The target was the cellulose-binding Sde182 C-terminal domain-containing protein of Algoriphagus boritolerans.

Target sequence: MDWNVADSYDKANHNPIAVLNGNEGKAWASAKIKEGEEVVLSSKGSKDPDGDQIQVKWWVYREAGNFIGNLELFNPYGEEVKFQMPKLESGQSLHVILEVRDSGTPSLTTYRRIVLTNP

Starting nanobody, numbered sequentially along its chain: QVQLQESGGGLVQAGGSLRLSCAASGTYVLIYSDGWYRQAPGKEREFVATIDNDGSTKYADSVKGRFTISRDNAKNTVYLQMNSLKPEDTAVYYCAVRTGSSDRNSYWGQGTQVTVSS

In silico complex, binder last:
């Protein structure tokens, strides 16, 4: 079923582009942020190459980093998410996910990961 | 703004080992990639190694098999393990990071001296 791979590829719905603070790459991001500082992350510029509408969701990936504390994300479905940087114990990290989902058929999703630690 | 602080340099005999560290700090600036570069006296700064936050690595041919770049995600610190050191590895080693939409390194450390005696 590979005889027409190029034609099939050109017609396929493409994954949305998840832009994280202006970066269009696929790399995870990281930062050291003091406990209590406000973190603002932006998906501005995120888009679907096929012109489909996109939906944005920010969430905490608790399966990584051993962070077990409470964290409230403000505007978790919007273009900008905000939260107060929590206190992290030694060895802990906070993993925040940017999820960008298109409305294509099939619906496709792109993720970016942000790994945060205290200084 | 990002501050980068290298440590772990020093004087070592050929065949020995050193481990360099690069700690990044700064107000709310995302880092997408970390790298090590070096500059020997009278030469241009040259690429040594890079690591992306997902663990993907790249090395200059002159150091492959001898140097290993790694990251401690909990500490947001990048290391360069340098084994089987040679006198030609003598240089000031710099860490650098990419923080924006550009593919160019955005911030550089002040460097740490590595001297390999024969």
């Amino acid at each position: 079923m590979d005889w027409n791979v190029a034609d099939s590829y050109d017609k396929a719905n493409h994954n949305p582009i998840a832009v994280l603070n202006g970066n269009e790459g696929k790399a995870w991001a990281s930062a050291k942020i003091k406990e209590g500082e406000e973190v603002v992350l932006s998906s501005k510029g995120s888009k679907d190459p096929d012109g489909d509408q996109i939906q944005v969701k920010w969430w905490v990936y608790r399966e990584a980093g051993n962070f077990i504390g409470n964290l409230e994300l403000f505007n978790p479905y919007g273009e900008e998410v905000k939260f107060q940087m929590p206190k992290l114990e030694s060895g802990q990290s906070l993993h925040v996910i940017l999820e960008v989902r298109d409305s294509g058929t099939p619906s496709l999703t792109t993720y970016r990961r942000i790994v945060l630690t205290n200084p | 703004q990002v501050q980068l602080q290298e440590s772990g340099g020093g004087l070592v005999q050929a065949g020995g080992s050193l481990r360099l560290s690069c700690a990044a700090s700064g107000t709310y600036v995302l880092i997408y990639s970390d790298g090590w570069y070096r500059q020997a006296p009278g030469k241009e700064r040259e690429f040594v190694a890079t690591i992306d936050n997902d663990g993907s690595t790249k090395y200059a041919d002159s150091v492959k098999g001898r140097f290993t770049i790694s990251r401690d995600n909990a500490k947001n610190t990048v290391y360069l393990q340098m084994n089987s050191l040679k006198p030609e590895d003598t240089a000031v080693y710099y860490c650098a990071v990419r923080t924006g939409s550009s593919d160019r390194n955005s911030y550089w450390g002040q460097g740490t001296q590595v001297t390999v005696s024969s």

All structures and outcomes described here were predicted rather than measured, and real binding may differ.

## Mutant 1

The mutant carrying p.Tyr32Phe and p.Asp54Glu was predicted to bind better than the starting design and became the reference. In the binder's CDR1 loop, Tyr32 had hydrogen-bonded to the backbone of target Leu20. Phe32 gave up that bond but added packing against target Leu20 and Ala27 to that against Asn23 and Ala29, suggesting that this largely nonpolar patch suited a ring without a hydroxyl. In CDR2, the longer Glu54 stayed against target Trp28 and gained a hydrogen bond to it. Either mutation could have produced the improvement.

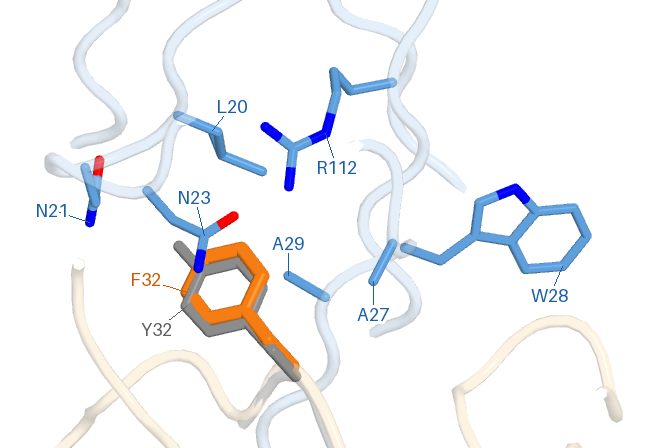
The p.Tyr32Phe site, with the old side chain gray, the new one orange and target residues, including Leu20, Asn23, Ala27 and Ala29, blue. Dashes in these pictures mark polar contacts in a single prediction; a bond that most other predictions lack is treated as absent in the text.

## Mutant 2

The computed effect of p.Phe32Tyr with p.Ser101Thr was strongly unfavorable, and no reliable complex emerged. Binder Ser101, in CDR3, had only grazed target Gly22 and Asn23, while Tyr32 had been accommodated in the starting design. The contacts therefore did not explain so large a loss.

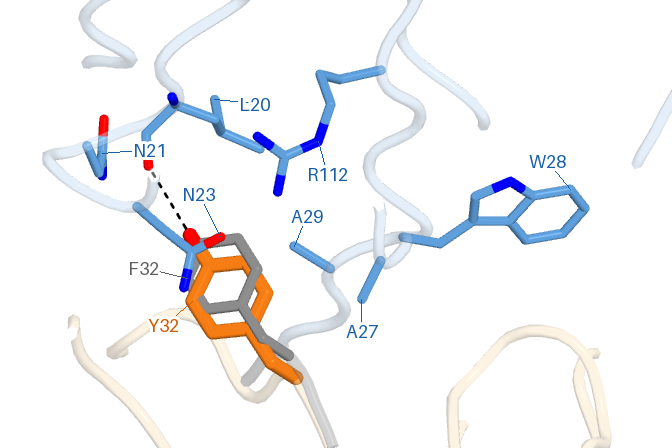
The p.Phe32Tyr site beside target Leu20, Asn23, Ala27 and Ala29.

## Mutant 3

With p.Ile31Leu and p.Phe32Leu in place, the nanobody was expected to bind much more loosely, and its position became uncertain. Binder Ile31 had bonded to target Ser30 through backbone atoms, which leucine also provides. Losing the flat Phe32 ring seemed the likelier cause, although neither mutation was tested alone.

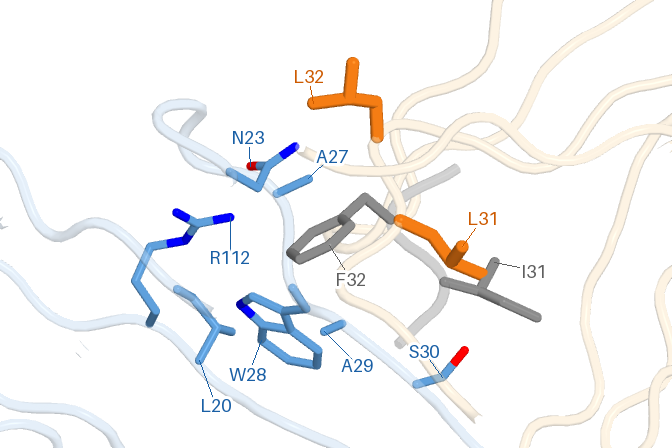
Mutations p.Ile31Leu and p.Phe32Leu, overlaid on the reference pose, near target Leu20, Ala29 and Ser30.

## Mutant 4

The combination of p.Val29Ile, p.Leu30Asn and p.Glu54Asp was predicted to bind far worse, with no dependable binding mode. Binder Leu30 had rested against target Leu20, Asn21, Ala29 and Leu41, a mostly hydrophobic surface probably ill suited to a polar amide. The changes at peripheral Val29 and at Glu54, which had bonded to target Trp28, may also have contributed.

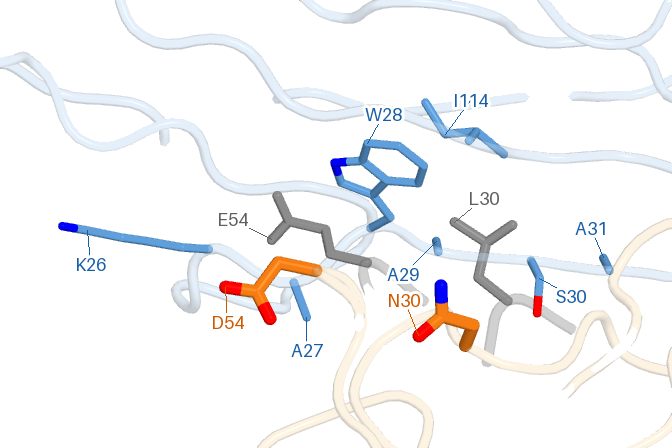
Mutations p.Leu30Asn and p.Glu54Asp, overlaid on the reference pose, near target Trp28, Ala29 and Ile114.

## Mutant 5

For p.Tyr28Asp with p.Gly100Leu, the modelled effect on binding was highly unfavorable, leaving the complex unresolved. Binder Tyr28 had lain against target Ala31, Ile33 and Val39 and bonded to the Val40 backbone, while the backbone of binder Gly100 had bonded to target Asn23. A charge beside those nonpolar residues, or bulk in place of glycine, could have been costly.

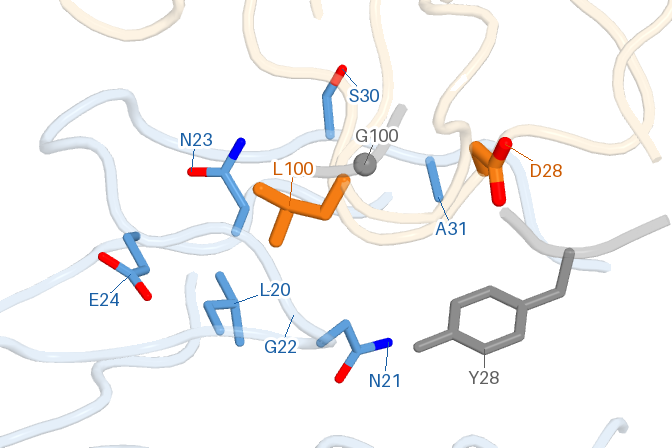
Mutations p.Tyr28Asp and p.Gly100Leu, overlaid on the reference pose, near target Asn23 and Ala31.

## Mutant 6

Once p.Leu30Trp, p.Phe32Gln and p.Asn53Leu were introduced, predicted binding was much looser and the nanobody could not be placed reliably. Binder Asn53 had hydrogen-bonded to target Ser30 and the Trp28 backbone, which a leucine side chain cannot do. The mutant also enlarged one hydrophobic contact residue and made another polar, so no single cause could be assigned.

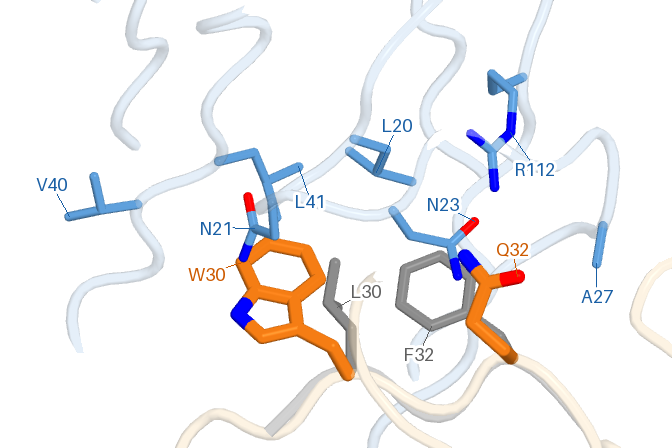
Mutations p.Leu30Trp and p.Phe32Gln, overlaid on the reference pose, near target Leu20, Asn23 and Leu41.

## Mutant 7

The mutant bearing p.Gly100Pro and p.Ser101Trp was predicted to bind far worse and gave no trustworthy arrangement. Proline restricts the backbone and lacks an amide hydrogen, so it may have distorted CDR3 where Gly100 had bonded to target Asn23. Tryptophan added considerable bulk where serine had scarcely met the target.

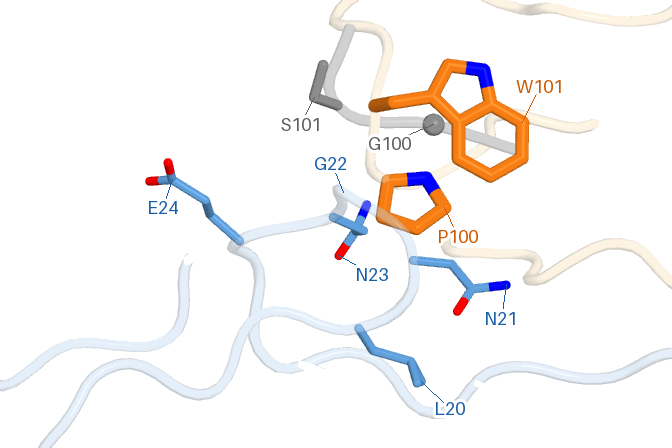
Mutations p.Gly100Pro and p.Ser101Trp, overlaid on the reference pose, near target Gly22 and Asn23.

## Mutant 8

The expected effect of p.Phe32Leu with p.Arg98His was severely unfavorable, and the new contacts were indeterminate. Binder Arg98 had only brushed target Asn23. This second loss involving Leu32 strengthened, without proving, the inference that position 32 needed its phenyl ring.

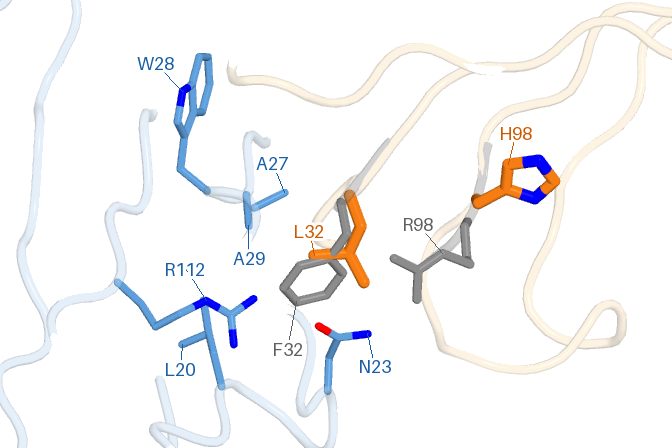
Mutations p.Phe32Leu and p.Arg98His, shown with target Leu20, Asn23 and Ala29.

## Mutant 9

With p.Gly26Val and p.Tyr28Ser, the nanobody was predicted to bind much more tightly, and this mutant became the reference. The tyrosine's contacts gave way to hydrogen bonds from binder Ser28 to target Glu37 and, backbone to backbone, to target Lys32, which binder Val26 touched lightly. The nanobody shifted, bringing its Thr27 against target Pro119 and breaking the bond from its Arg71 to target Ser30. A small, neutral residue at position 28 may have let the backbones approach, although Val26 could share the credit.

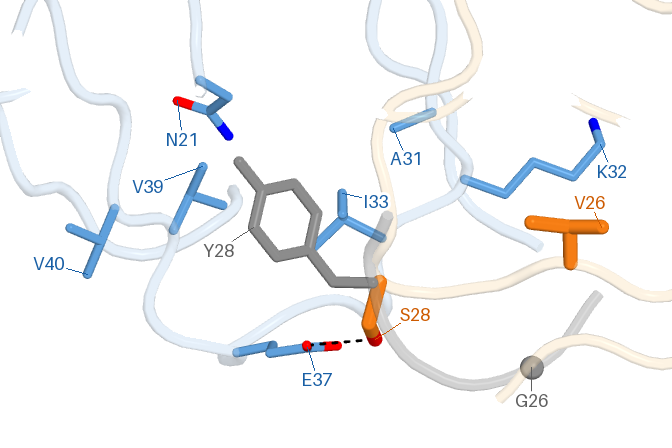
Mutations p.Gly26Val and p.Tyr28Ser beside target Lys32, Ile33 and Glu37.

## Mutant 10

The mutant with p.Phe32Trp and p.Glu54Thr was predicted to bind far worse than the new reference. Binder Trp32 additionally reached target Ala27 and Trp28, and binder Thr54 still met the latter. However, the nanobody moved: its Leu30 exchanged target Leu41 for Ile114, and its Gly100 lost the bond to target Asn23. The larger ring may have displaced the loop despite touching more of the target.

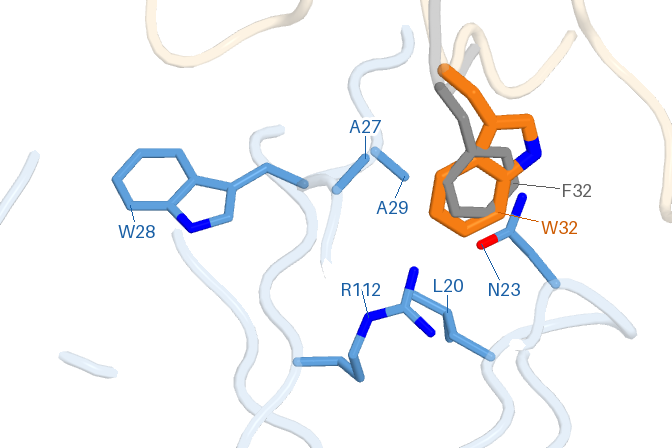
The p.Phe32Trp site beside target Leu20, Ala27, Trp28 and Ala29.

## Mutant 11

Together, p.Val26Asp, p.Asn53Tyr and p.Glu54Met had a strongly unfavorable computed effect and yielded no credible complex. Binder Asn53 and Glu54 had both leaned on target Trp28. Tyrosine probably could not reproduce the compact asparagine's bonds to that residue's backbone and to target Ser30, though its effect was not isolated.

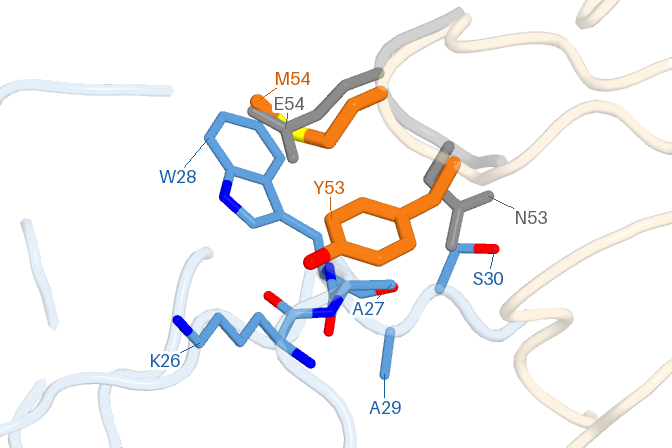
Mutations p.Asn53Tyr and p.Glu54Met, overlaid on the reference pose, near target Trp28 and Ser30.

## Mutant 12

After p.Val26Gly, p.Leu30Ser and p.Glu54Asp, the nanobody was expected to bind far more loosely, in no well-defined orientation. Two mutations restored starting residues. The other left binder position 30 small and polar, plausibly sacrificing its hydrophobic contact with target Leu20 and Leu41.

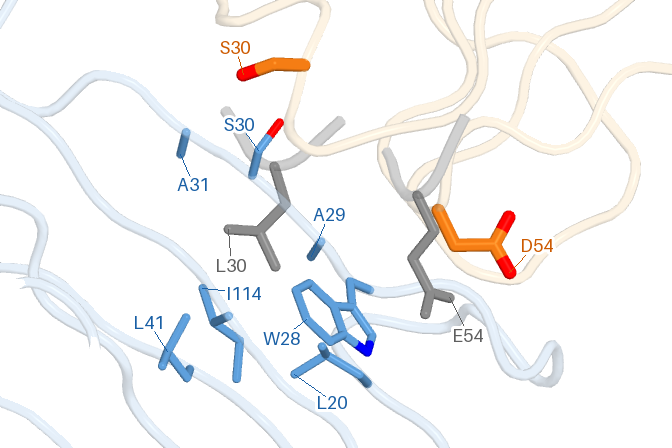
Mutations p.Leu30Ser and p.Glu54Asp, overlaid on the reference pose, near target Leu20, Trp28 and Leu41.

## Mutant 13

The mutant combining p.Thr27Asp, p.Ile31Lys and p.Gly100Tyr was predicted to bind much worse, and its placement was unreliable. The replaced residues had contacted target Pro119, Ser30 and Asn23, respectively. The last two contacts used the binder's backbone, so any harm there may have come from crowding or altered loop shape.

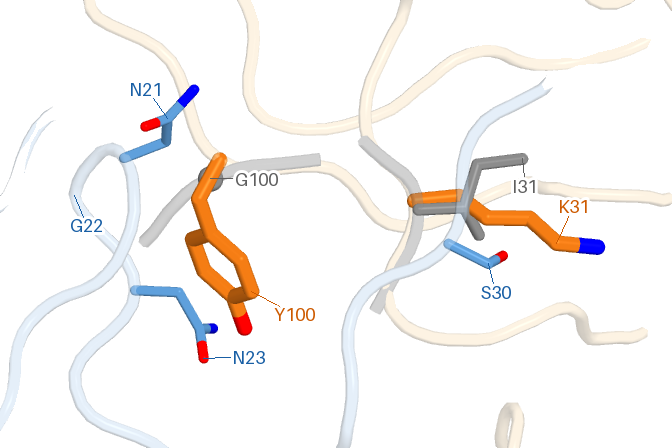
Mutations p.Ile31Lys and p.Gly100Tyr, shown with target Asn23 and Ser30.

## Mutant 14

The modelled effect of p.Thr27Glu, p.Leu30Lys and p.Phe32His was very unfavorable, with no convincing interface. All three put charged or more polar side chains where CDR1 had met nonpolar target residues, including Pro119, Leu41 and Leu20. The cost of removing water from such groups offered a likely explanation.

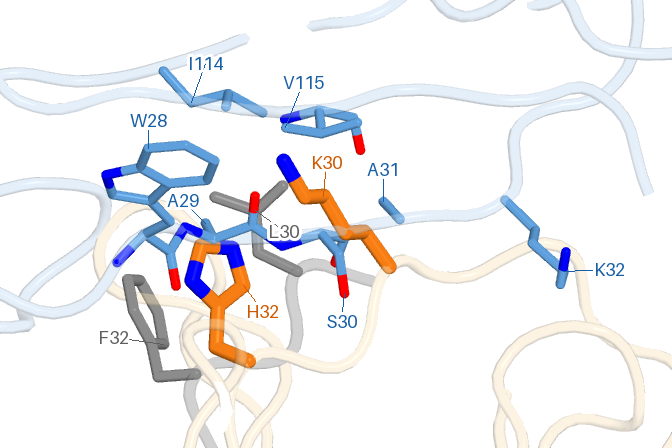
Mutations p.Leu30Lys and p.Phe32His, overlaid on the reference pose, near target Ala29, Ala31 and Ile114.

## Mutant 15

Once p.Val29Tyr, p.Asp34Glu and p.Arg98Asp were introduced, the nanobody was predicted to bind more tightly, and all three entered the reference. Binder Tyr29 skimmed target Ser30, Ala31 and Ile33, as valine had, and now also Lys32. Binder position 34 still made no lasting contact, and position 98 remained marginal to target Asn23. Elsewhere, binder Leu30 gained target Ile114, while binder Gly100 lost its bond to target Asn23. The mutated residues' own contacts did not explain the gain, which may have been indirect.

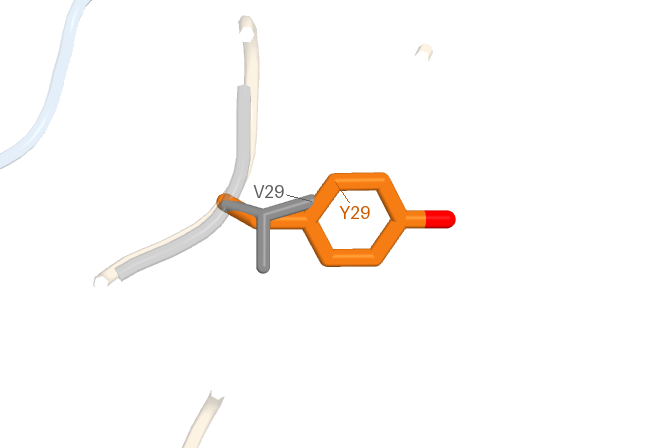
The p.Val29Tyr site, with no target residue near enough to be drawn.

## Mutant 16

The mutant carrying p.Asn53Lys and p.Gly100Gln was predicted to bind far worse. Binder Lys53 stayed against target Trp28 but traded the bond to its backbone for one to target Ser30. Binder Gln100 packed against and bonded to target Asn23, which glycine had only grazed, and binder Leu30 and Glu54 gained target Ala31 and Ala27, respectively. The lost bond to the target backbone, or the loss of glycine's flexibility, may have outweighed these additions.

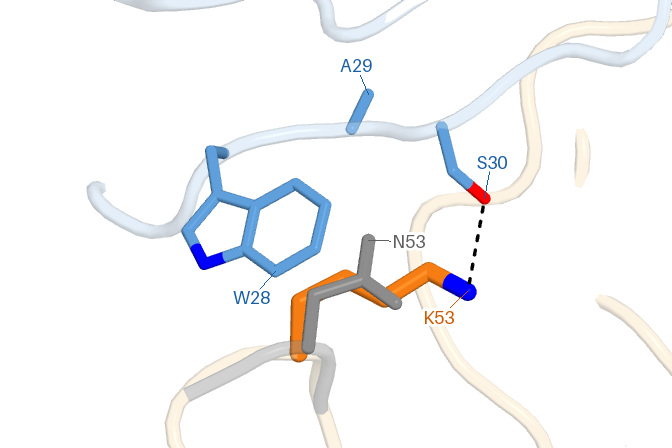
The p.Asn53Lys site beside target Trp28, Ala29 and Ser30.

## The final design and the target's preferences

Mutant 15 was the best design overall and was predicted to bind far better than the starting nanobody. It carried p.Gly26Val, p.Tyr28Ser, p.Val29Tyr, p.Tyr32Phe, p.Asp34Glu, p.Asp54Glu and p.Arg98Asp.

Final sequence: QVQLQESGGGLVQAGGSLRLSCAASVTSYLIFSEGWYRQAPGKEREFVATIDNEGSTKYADSVKGRFTISRDNAKNTVYLQMNSLKPEDTAVYYCAVDTGSSDRNSYWGQGTQVTVSS

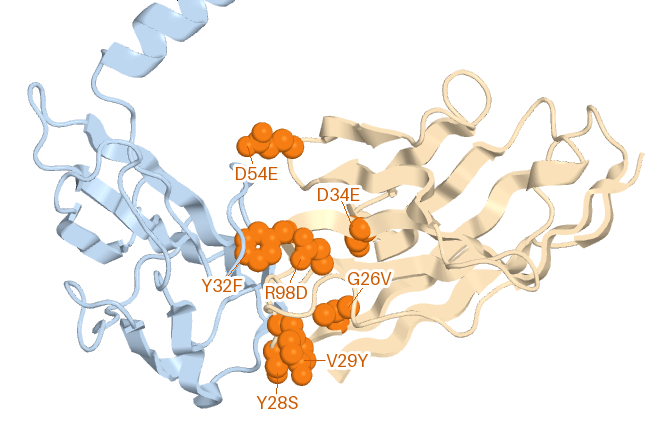
The final complex, with the target pale blue, the binder pale orange and side chains differing from the start as orange spheres.

The final interface was modelled with confidence and rested mainly on CDR1. There the predictions favored leucine at binder position 30, against target Leu20, Leu41 and Ile114, and phenylalanine at 32, against target Leu20, Asn23 and Ala29. They also favored a small polar residue at 28, able to bond to target Glu37. Backbone bonds from binder Ser28 and Ile31 to target Lys32 and Ser30 held this loop along a target strand, with binder Thr27 against target Pro119.

In CDR2, the predictions favored a compact amide at 53 to reach the backbone of target Trp28, with glutamate at 54 against the same residue. Binder Asp52 met target Ala27, and framework Asn76 bonded to target Lys32. In CDR3, glycine remained preferred at 100, although its hydrogen bond appeared dispensable.

Because every mutant combined several mutations, these preferences remained inferences. Within that limit, the predictions argued against polar or oversized residues at binder positions 30 and 32, loss of the ring at 32, aspartate at 28, and replacement of Asn53 or Gly100.